Interviewer: The target is a BolA family transcriptional regulator from Alphaproteobacteria: MCDGADIMVSIIKIDNKLRSAFHPDYLEVSDDSLAHKGHLNYKQGTVTHIKIKIKSSSFKDKTKISMHQLIYKTLAEEIKMGLHAISIEADE

The starting design is an 85-residue minibinder: GNPVTLKEVIDFIKEIPEMYIEFIKEAKSKKEKREYLRRAKDAVENNVEQFMSEYLKEEDREELKEWLKSDDFKRLMRILEELAQ

Folding the sequences together gives this model.
């Protein structure tokens, strides 16, 4: 018996991790892997490209780069598993 | 808001391949190491594109392009390439 959902990058897991880490007032996580789907052999499976729109008071007094650094750190496991293109719009 | 500084952008771009050093070291096969190297290059490229288009002013964009050709950046990427051999 194998729980495949725990070994794949998923939008729901990313959303949950960001909410737990930053307690945002606004969070939208989009799977942009389909924007690269112009190739006939694109396989559905794991998420590789995402867009994050996040607004959180935890970002108060942080630079835009510091916000990017915090998000990358939060998603390090997902990055190890295949996530590698993260487009970020972050504000306090 | 204020645009980010070139120094901040360069410092963050350096952190991306540095993160992949650990992934490559832990990988069990040459194929996995090469895949991490490819992802590191893609991650750098995607971040450069975002910062060029959304955050950096014109003169800083040109300076970032020159830094990406510099020995400092090339040396960092060579470390990843050697680890992925």
């Amino acid at each position: 018996m194998c729980d495949g959902a725990d070994i794949m990058v998923s939008i729901i897991k990313i959303d949950n991790k960001l909410r737990s880490a930053f307690h945002p007032d606004y969070l939208e996580v989009s799977d942009d892997s389909l924007a690269h789907k112009g190739h006939l052999n694109y396989k559905q499976g794991t998420v590789t490209h995402i867009k994050i729109k996040i607004k959180s008071s935890s970002f108060k007094d942080k630079t835009k780069i510091s916000m990017h650094q915090l998000i990358y750190k939060t998603l390090a496991e997902e990055i190890k598993m295949g996530l590698h293109a993260i487009s970020i719009e972050a504000d306090e | 808001g204020n645009p980010v500084t070139l120094k901040e952008v360069i410092d963050f771009i350096k952190e991306i391949p540095e993160m992949y050093i650990e992934f490559i070291k832990e990988a069990k096969s040459k194929k996995e190491k090469r895949e991490y190297l490819r992802r590191a290059k893609d991650a750098v490229e995607n971040n450069v594109e975002q910062f060029m288009s959304e955050y950096l002013k014109e003169e800083d964009r040109e300076e970032l392009k020159e830094w990406l050709k510099s020995d400092d950046f090339k040396r960092l990427m060579r470390i990843l390439e050697e680890l992925a051999q």

Where do they meet?

Designer: Binder helix 1 lies along the target's Ile65, His68, Gln69, Tyr72, Ile79 and Lys80. Helix 2 shares part of that surface and reaches the target's loop at His84 and strand from Ala85 to Ile88. Every structure and outcome here is computed, not measured. Each variant is compared with the template, the best design so far.

Interviewer: What does Glu8Arg + Tyr20Phe do to binding?

Designer: Predicted binding weakens. Both helix 1 positions keep their packing, Arg8 on the target's Ile65 and Phe20 on its Ile79. Elsewhere, binder Val4 leaves target Lys64 and binder Tyr36 loses a backbone hydrogen bond, though binder Asn47 gains a bond. Neither swap is clearly responsible.

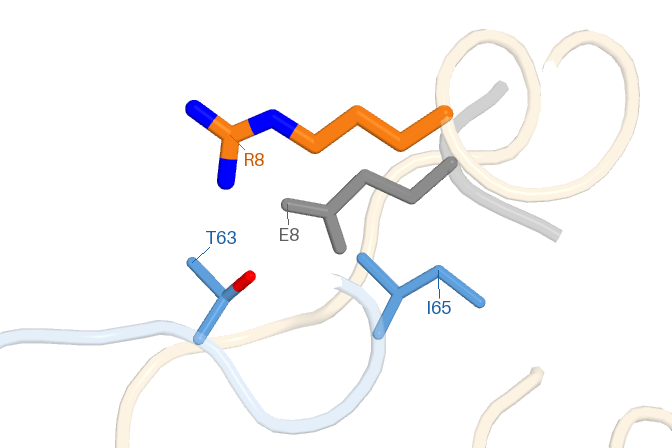
Glu8Arg beside Thr63 and Ile65, with the old side chain gray, the new one orange and target residues blue. Only one of the repeated predictions is pictured each time, with dashes for its possible hydrogen bonds; only those that persist from model to model count as bonds in the text.

Interviewer: Consider Tyr20Thr + Tyr36Leu. Does it raise, lower or preserve binding?

Designer: It lowers predicted binding sharply, leaving no reliable model of the complex. Tyr20 normally covers the target's Ile79, while Tyr36, on helix 2, rests on its Lys80 and bonds to that backbone. Smaller side chains may leave this patch uncovered.

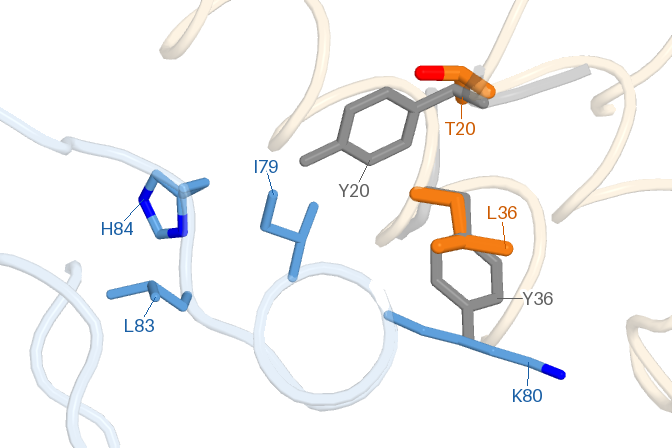
Tyr20Thr + Tyr36Leu with target Ile79, Lys80, Leu83 and His84.

Interviewer: Will Phe12Ile + Glu15Gln let the binder engage more strongly?

Designer: No, less strongly, by prediction. On helix 1, Phe12 spans the target's Ile65, His68, Gln69 and Tyr72, whereas Ile12 reaches only His68. Gln15 gives up Glu15's hydrogen bond to target Gln69. Either loss could matter.

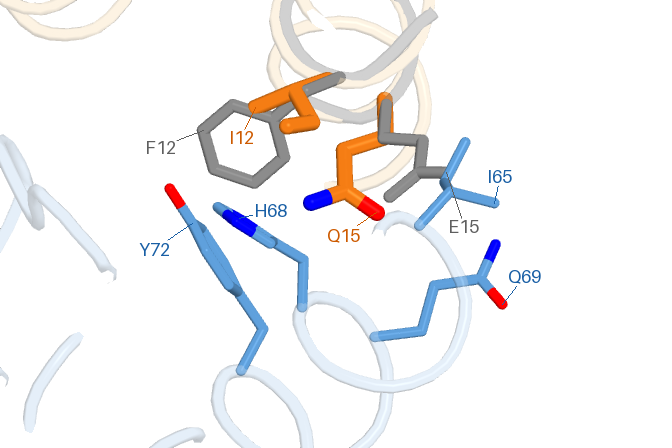
Phe12Ile + Glu15Gln, the old binder overlaid on the new pose, with target Ile65, His68, Gln69 and Tyr72.

Interviewer: Does Glu8Trp + Glu15Lys improve binding?

Designer: No, it is predicted to be far worse, with no trustworthy placement on the target. A bulky ring may fit poorly beside target Ile65, and lysine cannot accept a hydrogen bond from target Gln69 as glutamate can.

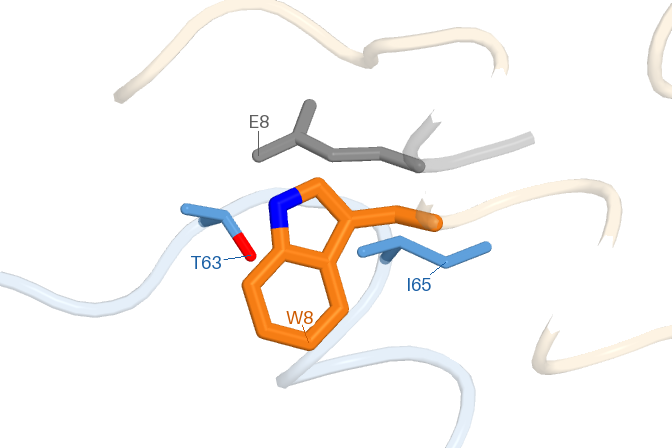
Glu8Trp near target Thr63 and Ile65.

Interviewer: Is Ala43Leu + Asn46Val an improvement or a regression?

Designer: Neither; it is modelled on par, so the template stays. On helix 2, Leu43 packs against the target's Tyr72 and His84, beyond alanine's easy reach, but Val46 loosens the contact with its Ala85. Binder Glu8 also bonds to target Thr63. Gains and losses may cancel.

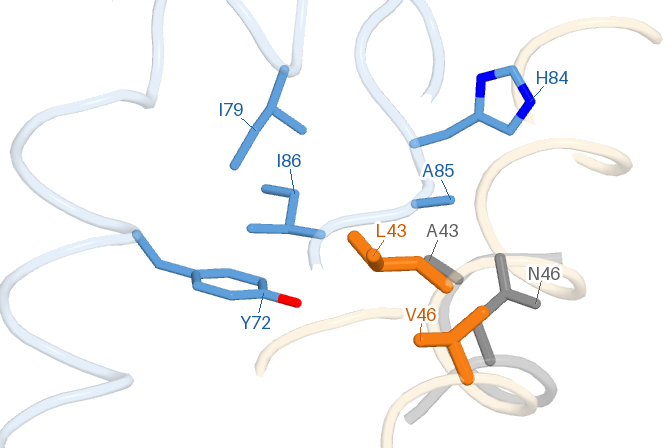
Ala43Leu + Asn46Val with target Tyr72, Ile79, His84, Ala85 and Ile86.

Interviewer: What happens with Met19Val + Asn46Leu?

Designer: Expected binding deteriorates greatly. Leu46 still meets the target's Ala85, but the short Val19 on helix 1 only grazes its Ile79, where methionine packs. Binder Glu54 also approaches the like-charged target Glu89. Lost nonpolar cover and repulsion are both plausible causes.

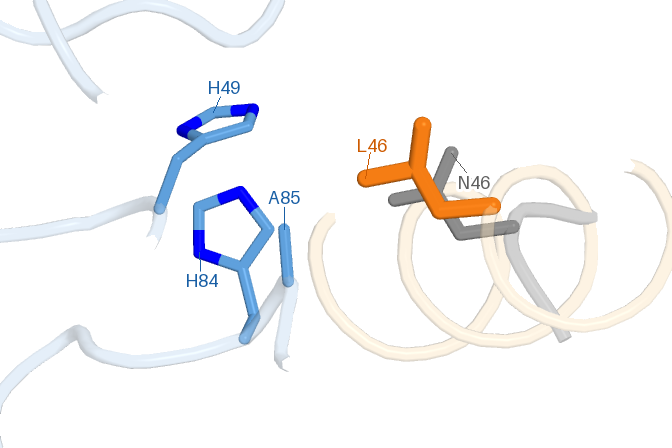
Asn46Leu near target His49, His84 and Ala85.

Interviewer: What is the consequence of Phe12Trp + Phe23Ala?

Designer: Much weaker predicted binding. Trp12 misses the target's His68, and Ala23, on helix 1, abandons Phe23's packing on its Ile79 and Lys80. Binder Glu8, Glu15 and Met19 lose contacts too, suggesting that the helix sits less snugly.

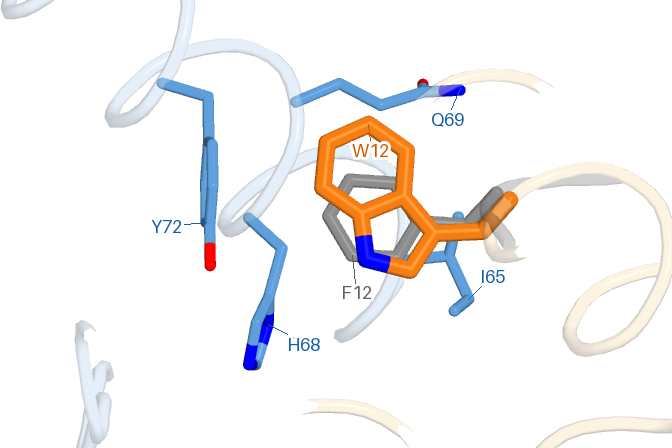
Phe12Trp with target Ile65, His68, Gln69 and Tyr72.

Interviewer: Take Val9Ala + Gln50Leu. Up, down or level?

Designer: Far down, in the prediction. Ala9 loses a faint touch on target Ile65. Leu50, on helix 2, has no polar group to keep glutamine's hydrogen bond to the target's Ile88 backbone, which may be the greater cost. Binder Val4, Glu15 and Tyr20 also shed contacts.

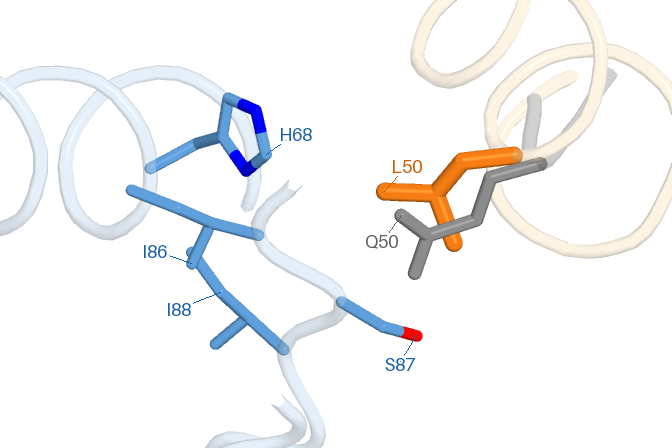
Gln50Leu with target His68, Ile86, Ser87 and Ile88.

Interviewer: Will Tyr20Met + Phe23Gln grip more strongly?

Designer: No, the modelled grip is far weaker, and no dependable pose emerges. Both original rings pack on the target's Ile79. Flexible methionine and polar glutamine presumably make a poorer cover for that greasy side chain.

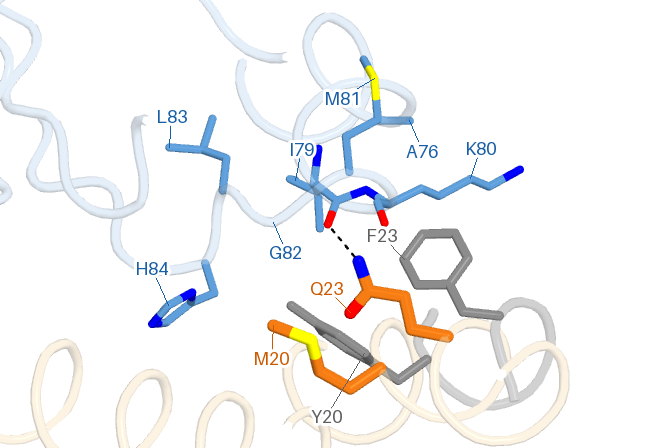
Tyr20Met + Phe23Gln with target Ala76 and Ile79 through His84.

Interviewer: Does Phe12Val + Phe51Val help?

Designer: No, it is predicted to be roughly neutral. Val12 keeps only the target's Ile65 and Gln69, and Val51, on helix 2, leaves its His68 and just brushes Ile65. Binder Asn47 and Tyr55 pick up contacts on that same helix, perhaps compensating. So Phe12's ring is not indispensable.

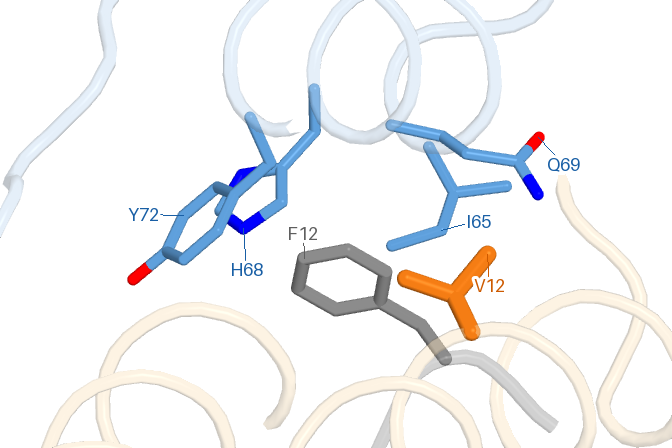
Phe12Val with target Ile65, His68, Gln69 and Tyr72.

Interviewer: Is Tyr36Ser + Gln50Val a step forward or back?

Designer: A large step back in predicted binding, without a credible docked structure. Serine is probably too short to cover target Lys80, and valine's side chain cannot bond to the target's Ile88 backbone. Their shares can't be separated.

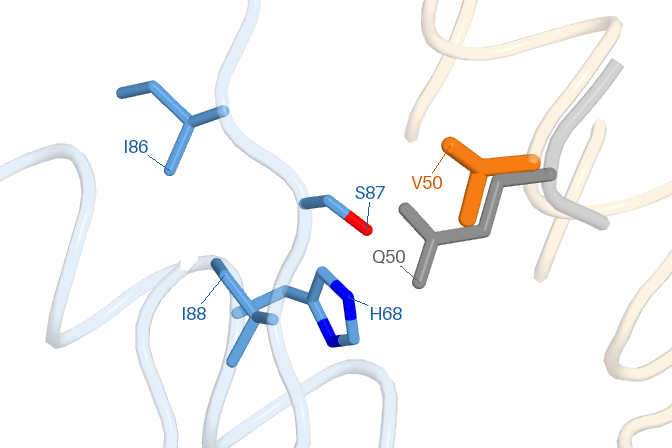
Gln50Val with target His68, Ile86, Ser87 and Ile88.

Interviewer: What happens when the binder carries Met19Leu + Tyr55Met?

Designer: Binding is expected to stay level. Leu19 keeps the packing on target Ile79 that valine largely loses. Met55, on helix 2, still meets target His68 but drops tyrosine's bond to the Ile88 backbone. That loss seems tolerable, as does binder Arg39 nearing the like-charged target Lys43.

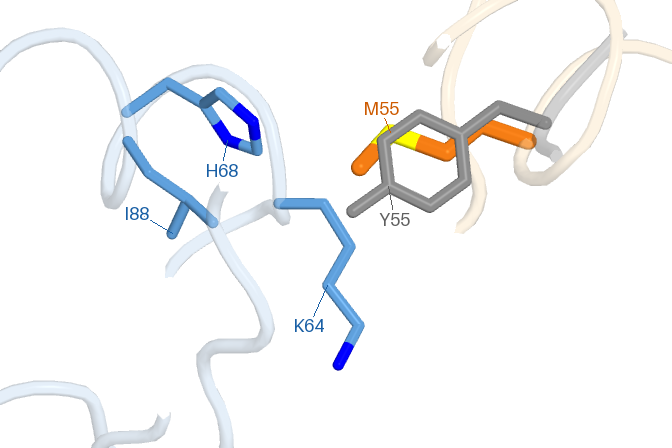
Tyr55Met with target Lys64, His68 and Ile88.

Interviewer: What effect does Tyr36His + Ala43Ser have?

Designer: Predicted binding becomes stronger, and this is the new template. His36 rests on the target's Lys80 without tyrosine's backbone bond, while Ser43 lightly touches its Tyr72 and His84. Binder Glu8 gains a hydrogen bond to target Thr63, but so does the neutral Leu43 variant, so the contacts don't fully explain the gain.

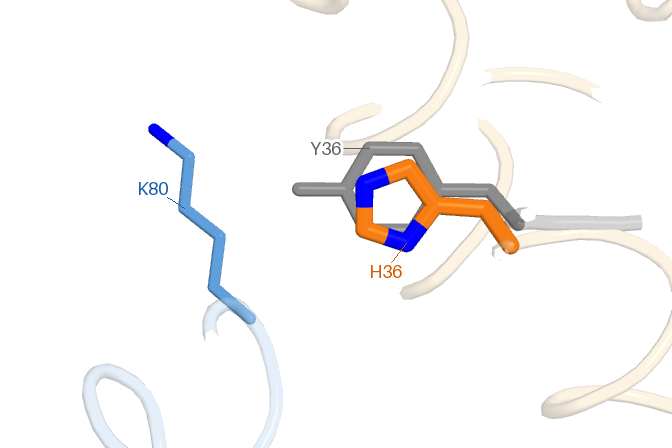
Tyr36His beside target Lys80.

Interviewer: Consider Lys31Arg + Asn46His. Which way does binding move?

Designer: Up, by prediction, and both swaps join the template. Position 31, on helix 2, has no lasting target contact either way. Where Asn46 packs only on the target's Ala85, His46 lies along Ala85, Ile86 and Ser87, bonding to the Ile86 backbone and to Ser87. A flat, polar ring suits a strand edge, making His46 the likelier contributor, though it isn't tested alone.

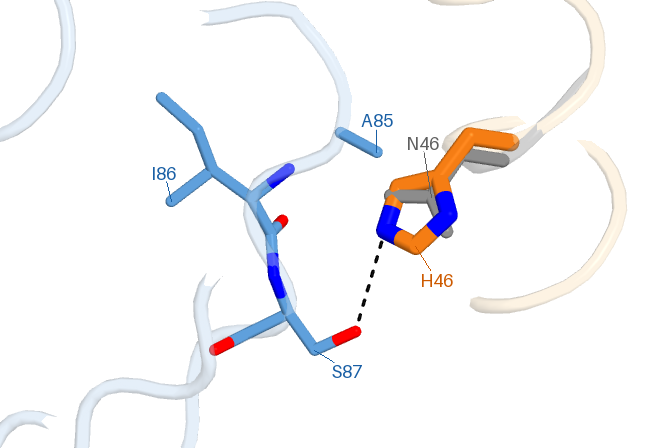
Asn46His with target Ala85, Ile86 and Ser87.

Interviewer: Will Phe23Leu + His36Trp engage the target more strongly?

Designer: No, far less strongly in the model. Trp36 packs on target Lys80, which His36 now only skims, but Leu23 keeps just Lys80 and loses Ile79. Binder Met19 leaves Ile79 too, and Glu8 lets go of target Thr63. Uncovering Ile79 again looks costly.

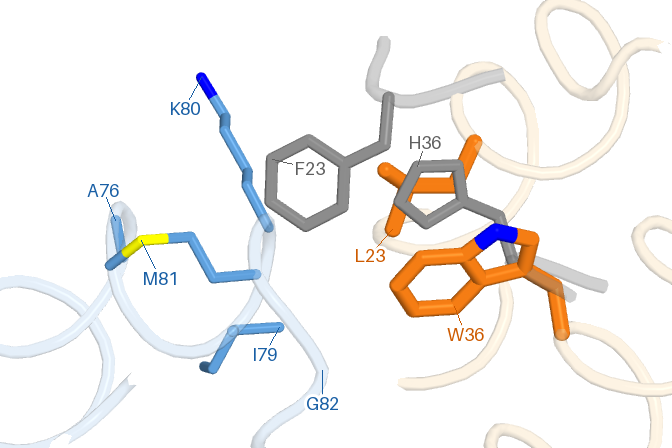
Phe23Leu + His36Trp with target Ala76, Ile79, Lys80, Met81 and Gly82.

Interviewer: Does Glu8Lys + Tyr20Leu improve binding?

Designer: No, predicted binding is much worse. Lys8 loses the hydrogen bond to the target's Thr63 and hardly reaches its Ile65, while Leu20 comes away from its Ile79. Binder Tyr55 also loses contacts, and new ones from Ile16 and Gln50 apparently don't compensate.

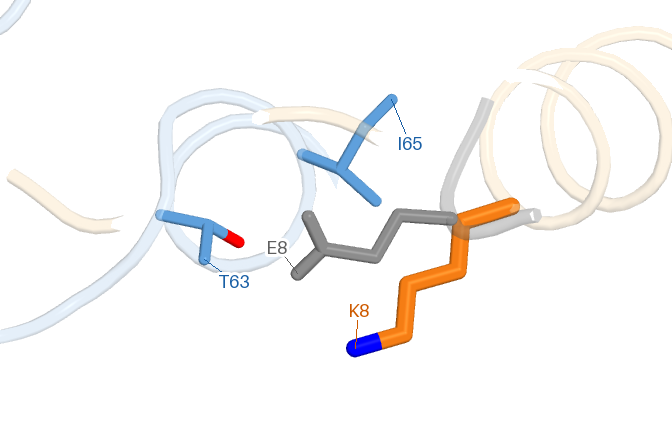
Glu8Lys near target Thr63 and Ile65.

Interviewer: How does Glu26Arg + Glu54Ser compare with the template?

Designer: It is predicted to perform on par. Arg26, on helix 1, forfeits the salt bridge with target Lys80, and Ser54, on helix 2, loses a slight touch on target Ile88. Salt bridges exposed to water often contribute little, which may apply here.

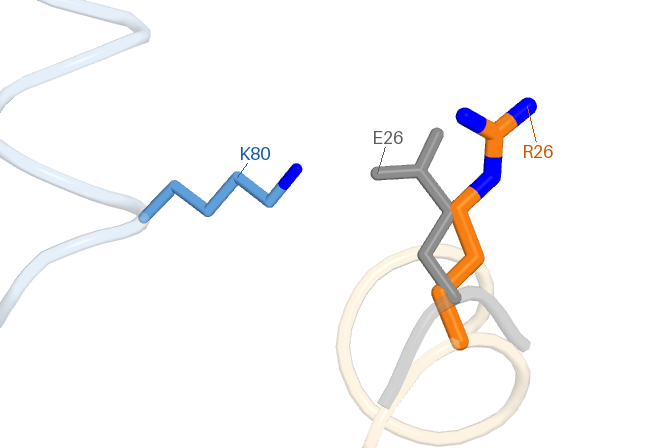
Glu26Arg near target Lys80.

Interviewer: And what happens with Gln50His + Phe51Tyr?

Designer: Expected binding stays level. His50 preserves the bond to the target's Ile88 backbone and packs on its Ser87. Tyr51 keeps phenylalanine's packing and adds a hydrogen bond to target His68. However, binder Val9, His46 and Tyr55 each lose a packing contact, possibly offsetting the gains.

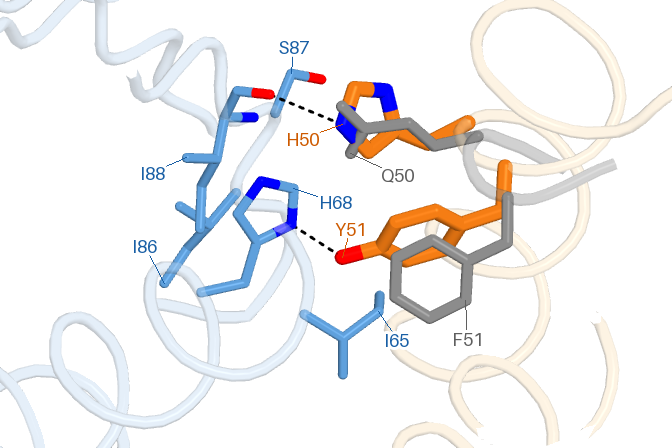
Gln50His + Phe51Tyr with target Ile65, His68, Ile86, Ser87 and Ile88.

Interviewer: Which design comes out best?

Designer: The template with Lys31Arg + Tyr36His + Ala43Ser + Asn46His, predicted to bind far better than the start: GNPVTLKEVIDFIKEIPEMYIEFIKEAKSKREKREHLRRAKDSVEHNVEQFMSEYLKEEDREELKEWLKSDDFKRLMRILEELAQ

Its interface is confidently modelled, with binder Ser43 now hydrogen bonding to the target's His84 backbone.

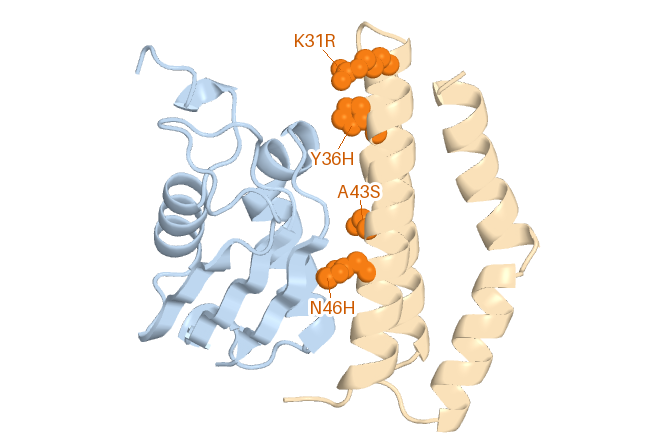
The final complex, target pale blue and binder pale orange, with side chains that differ from the start as orange spheres.

Interviewer: So what does this target want from a binder?

Designer: The predictions favor nonpolar cover over its Ile79, from methionine or leucine at binder position 19 and the rings of Tyr20 and Phe23. Along its His84 to Ile88 stretch, they favor hydrogen bonding side chains: serine at 43, histidine at 46, and glutamine or histidine at 50. Histidine suits position 36, near target Lys80. Binder Phe12, Phe51 and Tyr55 cover the target's Ile65 and His68 but allow some substitution, while Glu8 and Glu15 bond to its Thr63 and Gln69. The Glu26 salt bridge looks optional.

Since the swaps come in pairs, the cautions are inferences: avoid stripping cover from Ile79, replacing the glutamates at 8 and 15, or putting a purely nonpolar side chain at 50.